Minibinder variants against ribosomal protein mL53

The target was the large ribosomal subunit protein mL53 from Hyloidea, possibly a single domain of it.

Target sequence: MAAAKGMNVVLKSVRSISVRLCPLRPNVQSTREFLEVINIKKIRTTNTNCKIDVDVRHDNSEPVVDILFGDGERLVIKSENVTCKEMLAKLSAVCSTKDQQAKEKK

Starting binder sequence: GKDGSADMRFNVDAKYFSDFTKKIVKKIKKKAKRIAKKNGINLKIKFYDYDDEDDDEKKEKRAEIIIEILKLLWPELKDFFFKLFNKN

Co-folded model of the target and the binder:
Amino acid sequence: MAAAKGMNVVLKSVRSISVRLCPLRPNVQSTREFLEVINIKKIRTTNTNCKIDVDVRHDNSEPVVDILFGDGERLVIKSENVTCKEMLAKLSAVCSTKDQQAKEKK
Amino acid sequence: GKDGSADMRFNVDAKYFSDFTKKIVKKIKKKAKRIAKKNGINLKIKFYDYDDEDDDEKKEKRAEIIIEILKLLWPELKDFFFKLFNKN
Repeated sequence: MAAAKGMNVVLKSVRSISVRLCPLRPNVQSTREFLEVINIKKIRTTNTNCKIDVDVRHDNSEPVVDILFGDGERLVIKSENVTCKEMLAKLSAVCSTKDQQAKEKK
Repeated sequence: GKDGSADMRFNVDAKYFSDFTKKIVKKIKKKAKRIAKKNGINLKIKFYDYDDEDDDEKKEKRAEIIIEILKLLWPELKDFFFKLFNKN
């Protein structure tokens, strides 16, 4: 109900999420929304070891969402022209794939 | 987290913070840490300032940074802000 987009994101395979944003830029709303959604109790409790690092800048730099997975891979999104829904969908897809791979390891 | 709490850190560019803004941010930081702890988050807010010799000119931009932090936090802080601004 609180998740307006209906995303079921499980952060089990995520080691850290780093968000950079500058409030002076006009196109940071989706990045801010993304950060808000991953902090919802339902989602954040799926991995309390996931470190969230928010870099609030004043230098007019573009927004970036940088996701480091436990296996060392990274998903880097230049989020200026990407909707929050698109970012969550991509994150969820990668997490699902990695969670499935972890179950299939011998 | 080592105590089962999620870890969240804000690194905030404080280059243009006035003394007034620093005072308000200190109150917000204290309140935000309490709310985060109740919600299972170890919240750290780190300010960095490499050049504080001049440039006290952009108070509106500092307010925007604080507002962005609050929009990322819980609704309880919205009520705190309304009380703070309405009491002057």

Nothing was measured in the lab: all structures and outcomes here were computed predictions.

Variant 1. Val12Leu + Tyr48Asn underperformed the starting design in silico. Position 12 lay in the binder's first strand and position 48 in its second. Neither design was placed reliably on the target, so there were no contacts to explain the difference. The start remained the running best.

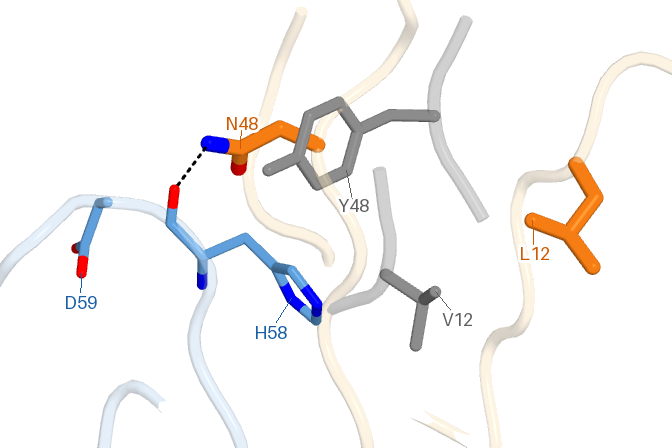
Val12Leu + Tyr48Asn near target His58 and Asp59, with the old binder overlaid on the new pose, old side chains gray, new ones orange and target residues blue. Here and below, any dashes link polar atoms that lie close in one sampled model; the text follows the consensus of the predictions, so the two can differ.

Variant 2. Val12Ile + Lys61Tyr raised predicted affinity greatly and became the running best. A credible complex appeared, with binder Ile12 against target Val56 and the loop residue Tyr61 against target Leu24 and His58. A larger aliphatic group and an aromatic ring plausibly suited these surfaces, though their contributions could not be separated.

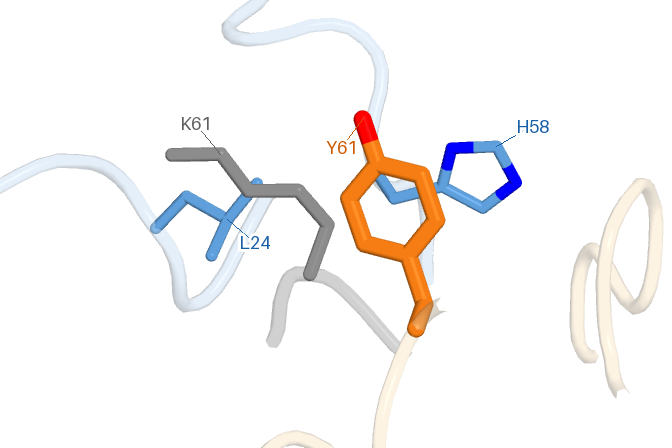
Lys61Tyr with target Leu24 and His58, the old binder overlaid on the new pose.

Variant 3. With Ser5Leu + Ile65Leu + Glu68Asp + Leu72Gln, the modelled interaction got stronger, and all four edits were carried forward. In the binder's second helix, Gln72 kept leucine's packing against target Arg32 and added hydrogen bonds to Arg32 and Glu36, as an amide can with either charge. Binder Asp68 formed a backbone hydrogen bond with Arg32, which Glu68 had only grazed, and Phe10 gained target Val56. Positions 5 and 65 kept their contacts. The polar additions may have helped, but no edit was isolated.

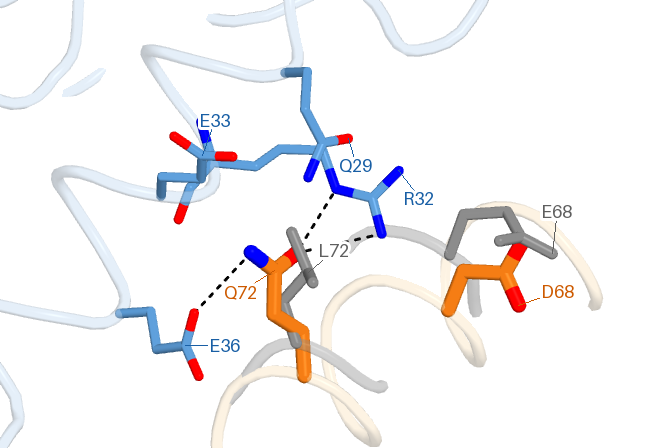
Leu72Gln and Glu68Asp with target Gln29, Arg32, Glu33 and Glu36.

Variant 4. Asn11Val + Ile12Tyr + Ile41Asp + Gln72His was expected to be a much weaker binder than the running best. No reliable pose remained. The edits removed binder Asn11's hydrogen bond to target Asp53, put a bulky ring where Ile12 had met target Val56, replaced Ile41's packing on target Arg44 with a charge, and took away the amide at 72. Any of these could have contributed.

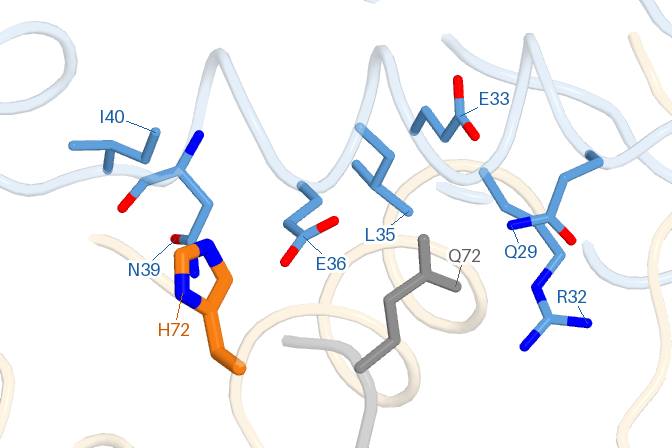
Gln72His overlaid on the earlier pose, near target Arg32, Leu35 and Glu36.

Variant 5. Tyr61His reduced predicted binding. The binder's tyrosine had lain against target Leu24 and His58, whereas histidine only brushed Leu24. The smaller, more polar ring probably covered this patch less well. Elsewhere, binder Ile69 lost target Val56, while Tyr48 gained a hydrogen bond to target Arg57.

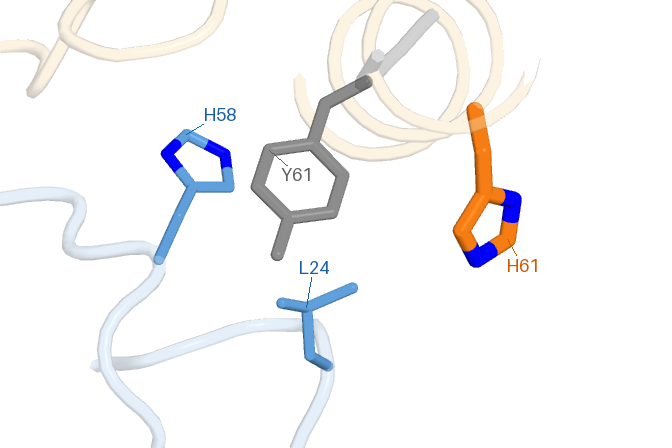
Tyr61His with target Leu24 and His58.

Variant 6. Predicted affinity was lower with Leu73Thr. From the binder's second helix, leucine had packed against target Leu35, but threonine made only glancing contact with Leu35, Glu36 and Asn39. A short, polar side chain seemed a poor partner for that hydrophobic spot. Binder Ala6 and Phe10 also lost contacts, although Ile69 gained some.

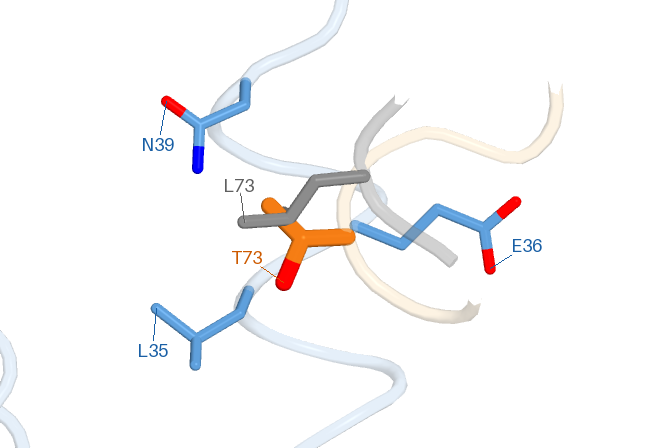
Leu73Thr with target Leu35, Glu36 and Asn39.

Variant 7. Met8Ala underperformed badly in silico. The methionine had extended from the binder's first strand to target Leu35, Asn39 and Ile52, bridging a helix and a strand. With only a methyl group there, the complex could no longer be modelled with confidence, suggesting that this long side chain was an anchor.

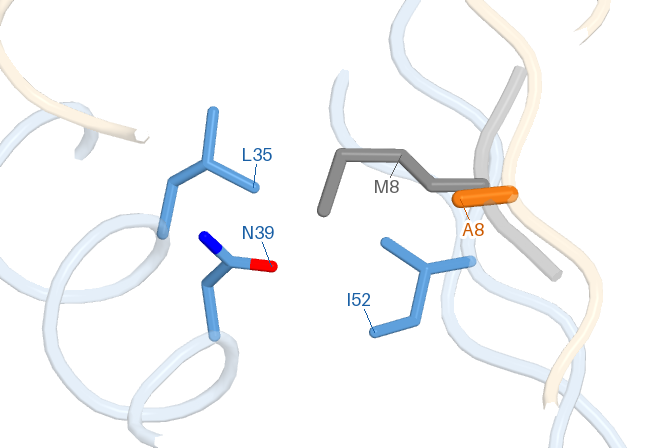
Met8Ala with target Leu35, Asn39 and Ile52.

Variant 8. Asp13Asn + Phe17Tyr + Ile69Ser + Leu73Ile made the modelled interaction much weaker. Binder Asn13 kept the backbone hydrogen bonds to target Val56 and His58 but lost the packing on Arg57. Binder Tyr17 no longer held target His58, and Ser69 gave up isoleucine's packing on target Arg32 and Val56, while Ile73 still reached target Leu35. The scattered loss of packing was a plausible cause, with no single edit identifiable.

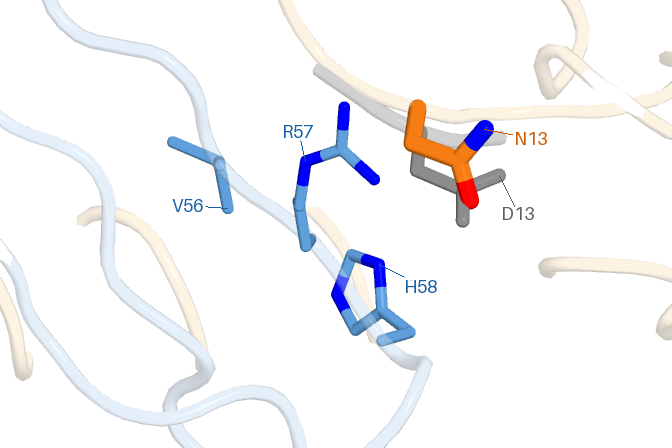
Asp13Asn with target Val56, Arg57 and His58.

Variant 9. Phe10Tyr sharply reduced predicted binding. The phenylalanine, in the binder's first strand, had rested on target Val54 and Val56, and adding one hydroxyl left no dependable pose. The nonpolar site probably offered that group too little room or no hydrogen-bonding partner.

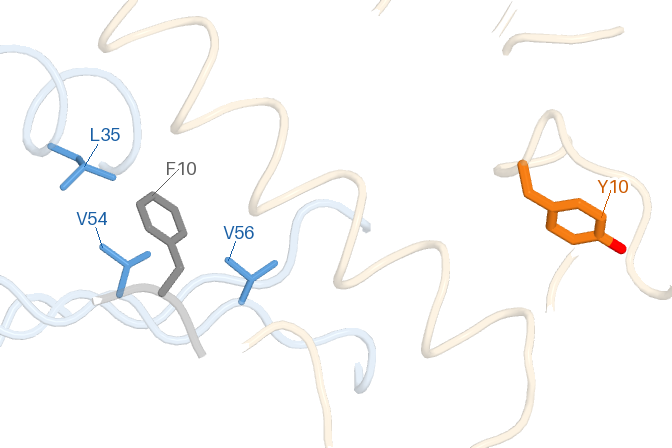
Phe10Tyr overlaid on the earlier pose, with target Leu35, Val54 and Val56.

Variant 10. Asp7Asn left predicted binding essentially unchanged and was not kept. Both binder residues paired with target Ile52 through the backbone, which fitted the apparent indifference to losing the charge.

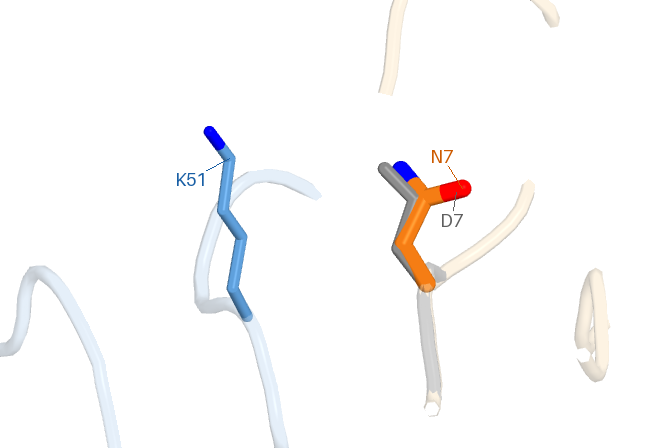
Asp7Asn beside target Lys51.

Variant 11. Predicted affinity was far lower with Asn11Ala. Binder Asn11 had paired with the backbone of target Val54 and Val56 and hydrogen-bonded to Asp53. Alanine could in principle have kept the backbone bonds, yet no trustworthy pose emerged. This pointed to a role for the amide, consistent with variant 4, which had valine here.

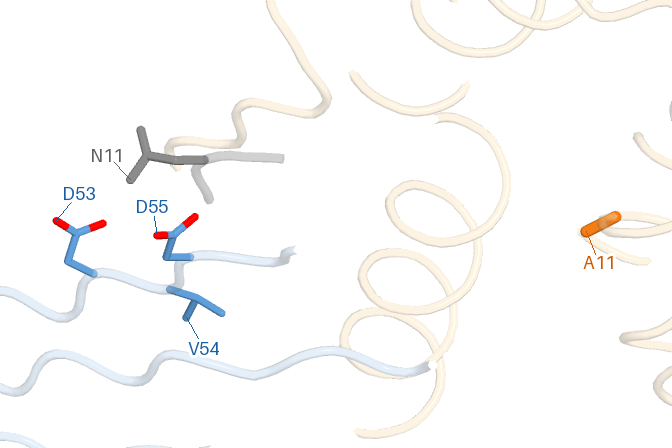
Asn11Ala overlaid on the earlier pose, with target Asp53, Val54 and Asp55.

Variant 12. Ala6Ser + Asp7Asn + Arg9Leu + Ile66Val was expected to be a far weaker binder. The pose shifted. Binder positions 6, 7 and 9 all came away from the target, losing the packing on Arg44 and the strand pairing with Ile52 and Val54. Binder Asn42 paired with target Ile52 instead, and position 66 stayed marginal. Since Asp7Asn had been neutral alone, the other edits or the combination were the likelier cause.

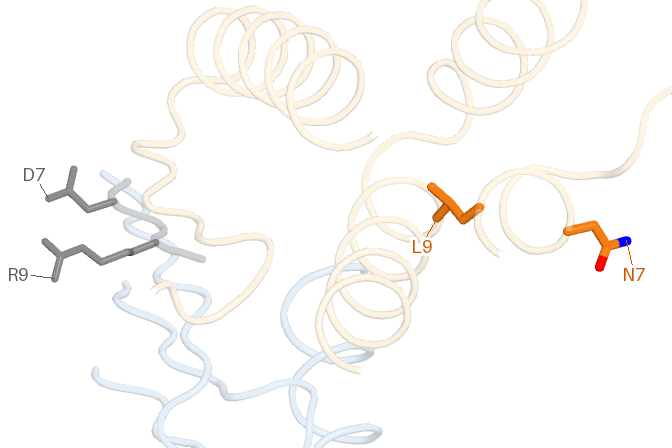
Asp7Asn and Arg9Leu, the old binder overlaid on the new pose, with no target residue close enough to draw.

Variant 13. Asp7Glu outperformed the running best in silico and replaced it. The backbone pairing with target Ile52 stayed the same, so the local contacts did not explain the gain. Farther away, binder Gly1 gained a backbone hydrogen bond to target Asn49, and binder Lys15 and Tyr16 settled against target His58 and Pro23, respectively. Binder Tyr61 lost target Leu24, and Ile69 lost target Val56. The binder may have seated a little differently overall.

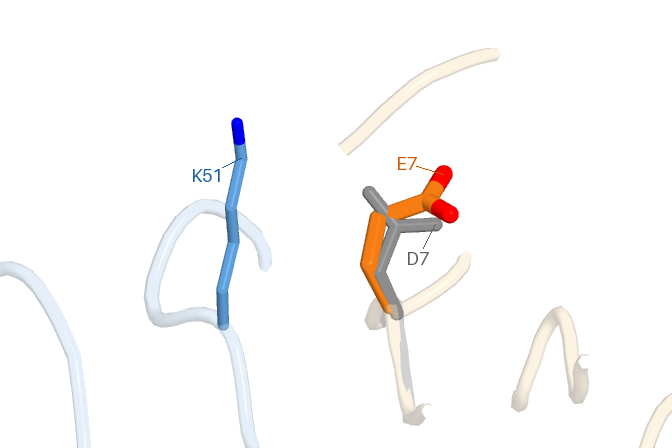
Asp7Glu beside target Lys51.

Variant 14. Leu73Ile weakened the modelled interaction greatly. The binder's leucine had packed against target Leu35 and Glu36, while its isomer merely skimmed Leu35 and Asn39. Binder Phe10 also lost target Val56, and Gln72 lost its bond to target Glu36. Isoleucine, like threonine, branches next to the backbone, so shape and helix preference seemed to matter beyond hydrophobicity.

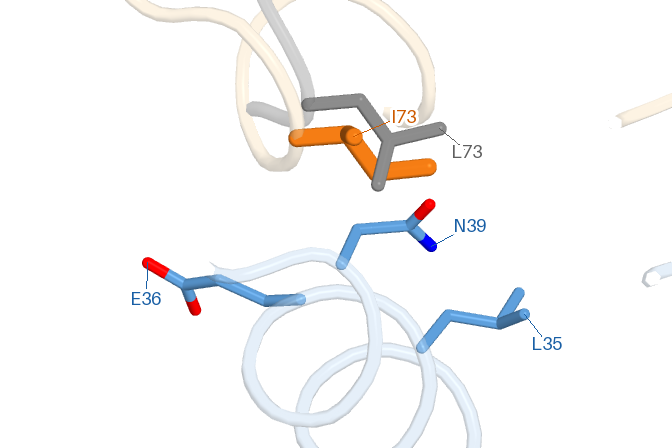
Leu73Ile with target Leu35, Glu36 and Asn39.

Variant 15. With Ala6Pro, predicted binding was greatly reduced. The proline kept alanine's contact with target Arg44 and added Thr48, but binder Gly1, Lys15 and Tyr16 lost the contacts gained in variant 13. Its rigid ring may have distorted the start of the binder's first strand, with effects reaching the far end.

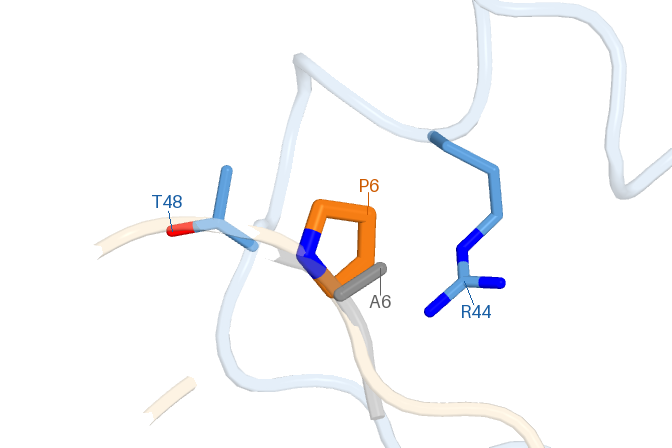
Ala6Pro with target Arg44 and Thr48.

Variant 16. Ala6Pro + Arg62Tyr fell far short of the running best in silico. Binder Pro6 again touched target Arg44 and Thr48. The loop residue Tyr62 covered target Pro23, Leu24 and His58, where arginine had met only Leu24, but binder Tyr16 lost its hold on target Pro23 and Arg57. The proline alone had already caused a large drop, and the tyrosine did not rescue it.

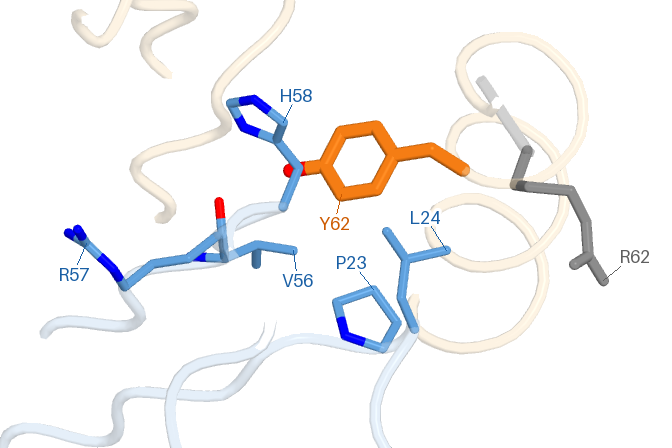
Arg62Tyr with target Pro23, Leu24, Val56, Arg57 and His58.

Variant 17. Gly1Asn gave much lower predicted affinity. The binder's terminal glycine had made backbone hydrogen bonds with target Thr48 and Asn49, whereas asparagine only grazed Asn49. Glycine's small size and flexibility may have allowed the close approach to this loop. Binder Lys15 and Tyr16 also lost contacts, and a new salt bridge from Arg9 to target Asp53 did not compensate.

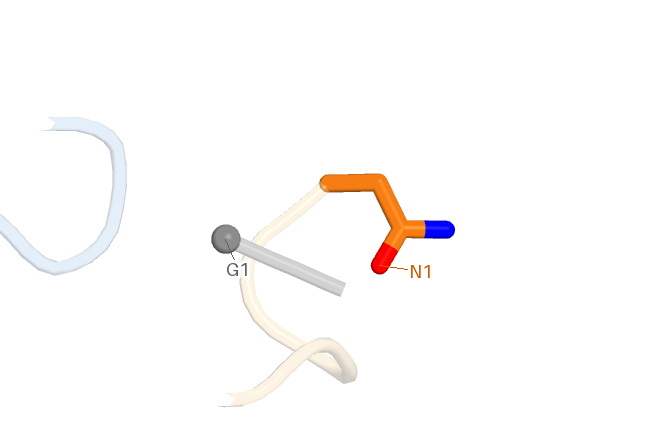
Gly1Asn, the old binder overlaid on the new pose, with no target residue close enough to draw.

Variant 18. Arg62Tyr + Ile66Val was expected to be a weaker binder. Binder Tyr62 spread over target Pro23, Leu24, Arg57 and His58 and hydrogen-bonded to the Arg57 backbone, while position 66 remained peripheral. As in variant 16, binder Tyr16 lost target Pro23 and Arg57. The two tyrosines may have competed for one site, although Arg62Tyr was never tried alone.

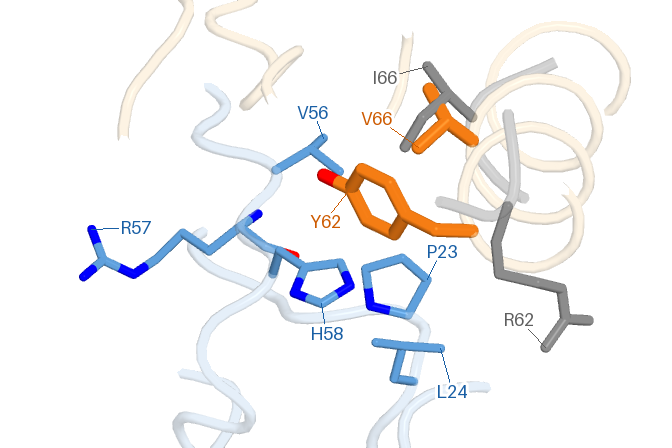
Arg62Tyr + Ile66Val with target Pro23, Leu24, Val56, Arg57 and His58.

Variant 19. Leu5Ile + Lys15Glu + Leu65Val + Leu73Tyr reduced predicted binding severely. No convincing pose survived. Binder Leu5 had hardly met the target, but Lys15 had packed on target His58, Leu65 on target Pro23 and Leu24, and Leu73 on target Leu35 and Glu36. The charge reversal, the shorter valine and the bulky ring were all possible causes.

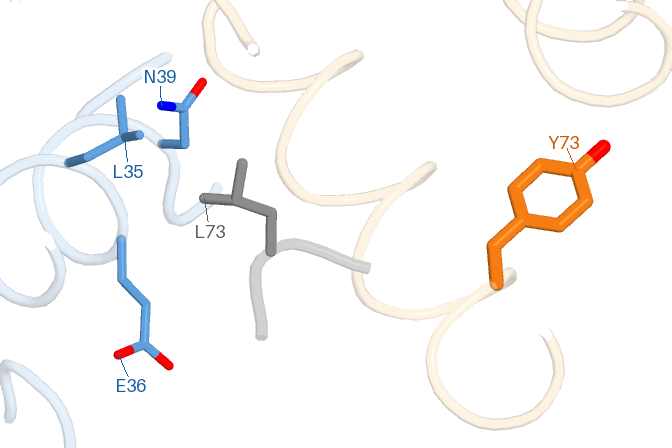
Leu73Tyr overlaid on the earlier pose, with target Leu35, Glu36 and Asn39.

The overall best was variant 13, which carried Ser5Leu + Asp7Glu + Val12Ile + Lys61Tyr + Ile65Leu + Glu68Asp + Leu72Gln. Its interface was modelled with confidence, and its predicted binding was far better than that of the start.

Final binder sequence: GKDGLAEMRFNIDAKYFSDFTKKIVKKIKKKAKRIAKKNGINLKIKFYDYDDEDDDEKKEYRAELIIDILKQLWPELKDFFFKLFNKN

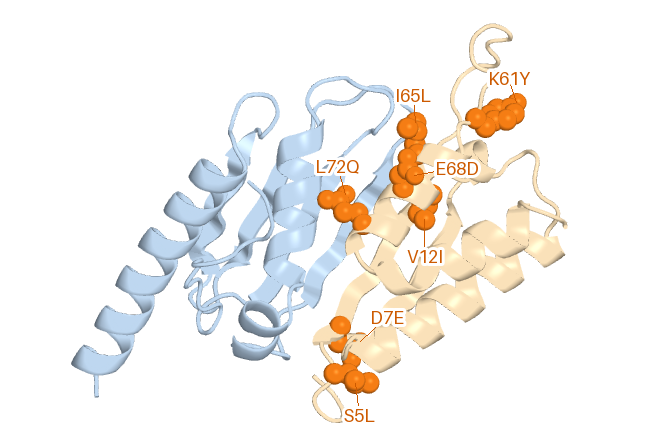
The final complex, with the target pale blue, the binder pale orange and side chains that differ from the start as orange spheres.

The predictions favored a binder strand paired with the backbone of target Ile52, Val54 and Val56 through positions 7, 9, 11 and 13. Along that strand they favored a long hydrophobic Met8, a nonpolar aromatic Phe10, an aliphatic Ile12 and the amide of Asn11 facing target Asp53. Glutamate was preferred at 7, for unclear reasons. At one end, binder Gly1 met target Thr48 and Asn49, and Ala6 lay against target Arg44. At the other, binder Tyr16 covered target Pro23, Arg57 and His58.

On the binder's second helix, the favored designs placed aliphatic Leu65 and Ile69 at the target's Pro23 patch, polar Gln72 at target Arg32 and Glu36, and Leu73 on target Leu35. Tyrosine beat histidine at binder position 61, although it made no steady contact in the final model.

The predictions disfavored alanine at binder position 8 or 11, a ring hydroxyl at 10, proline at 6, asparagine at 1, and threonine or isoleucine at 73. Tyrosine at 62 was also suspect, since its extra contacts came with losses at binder Tyr16 in both variants that contained it.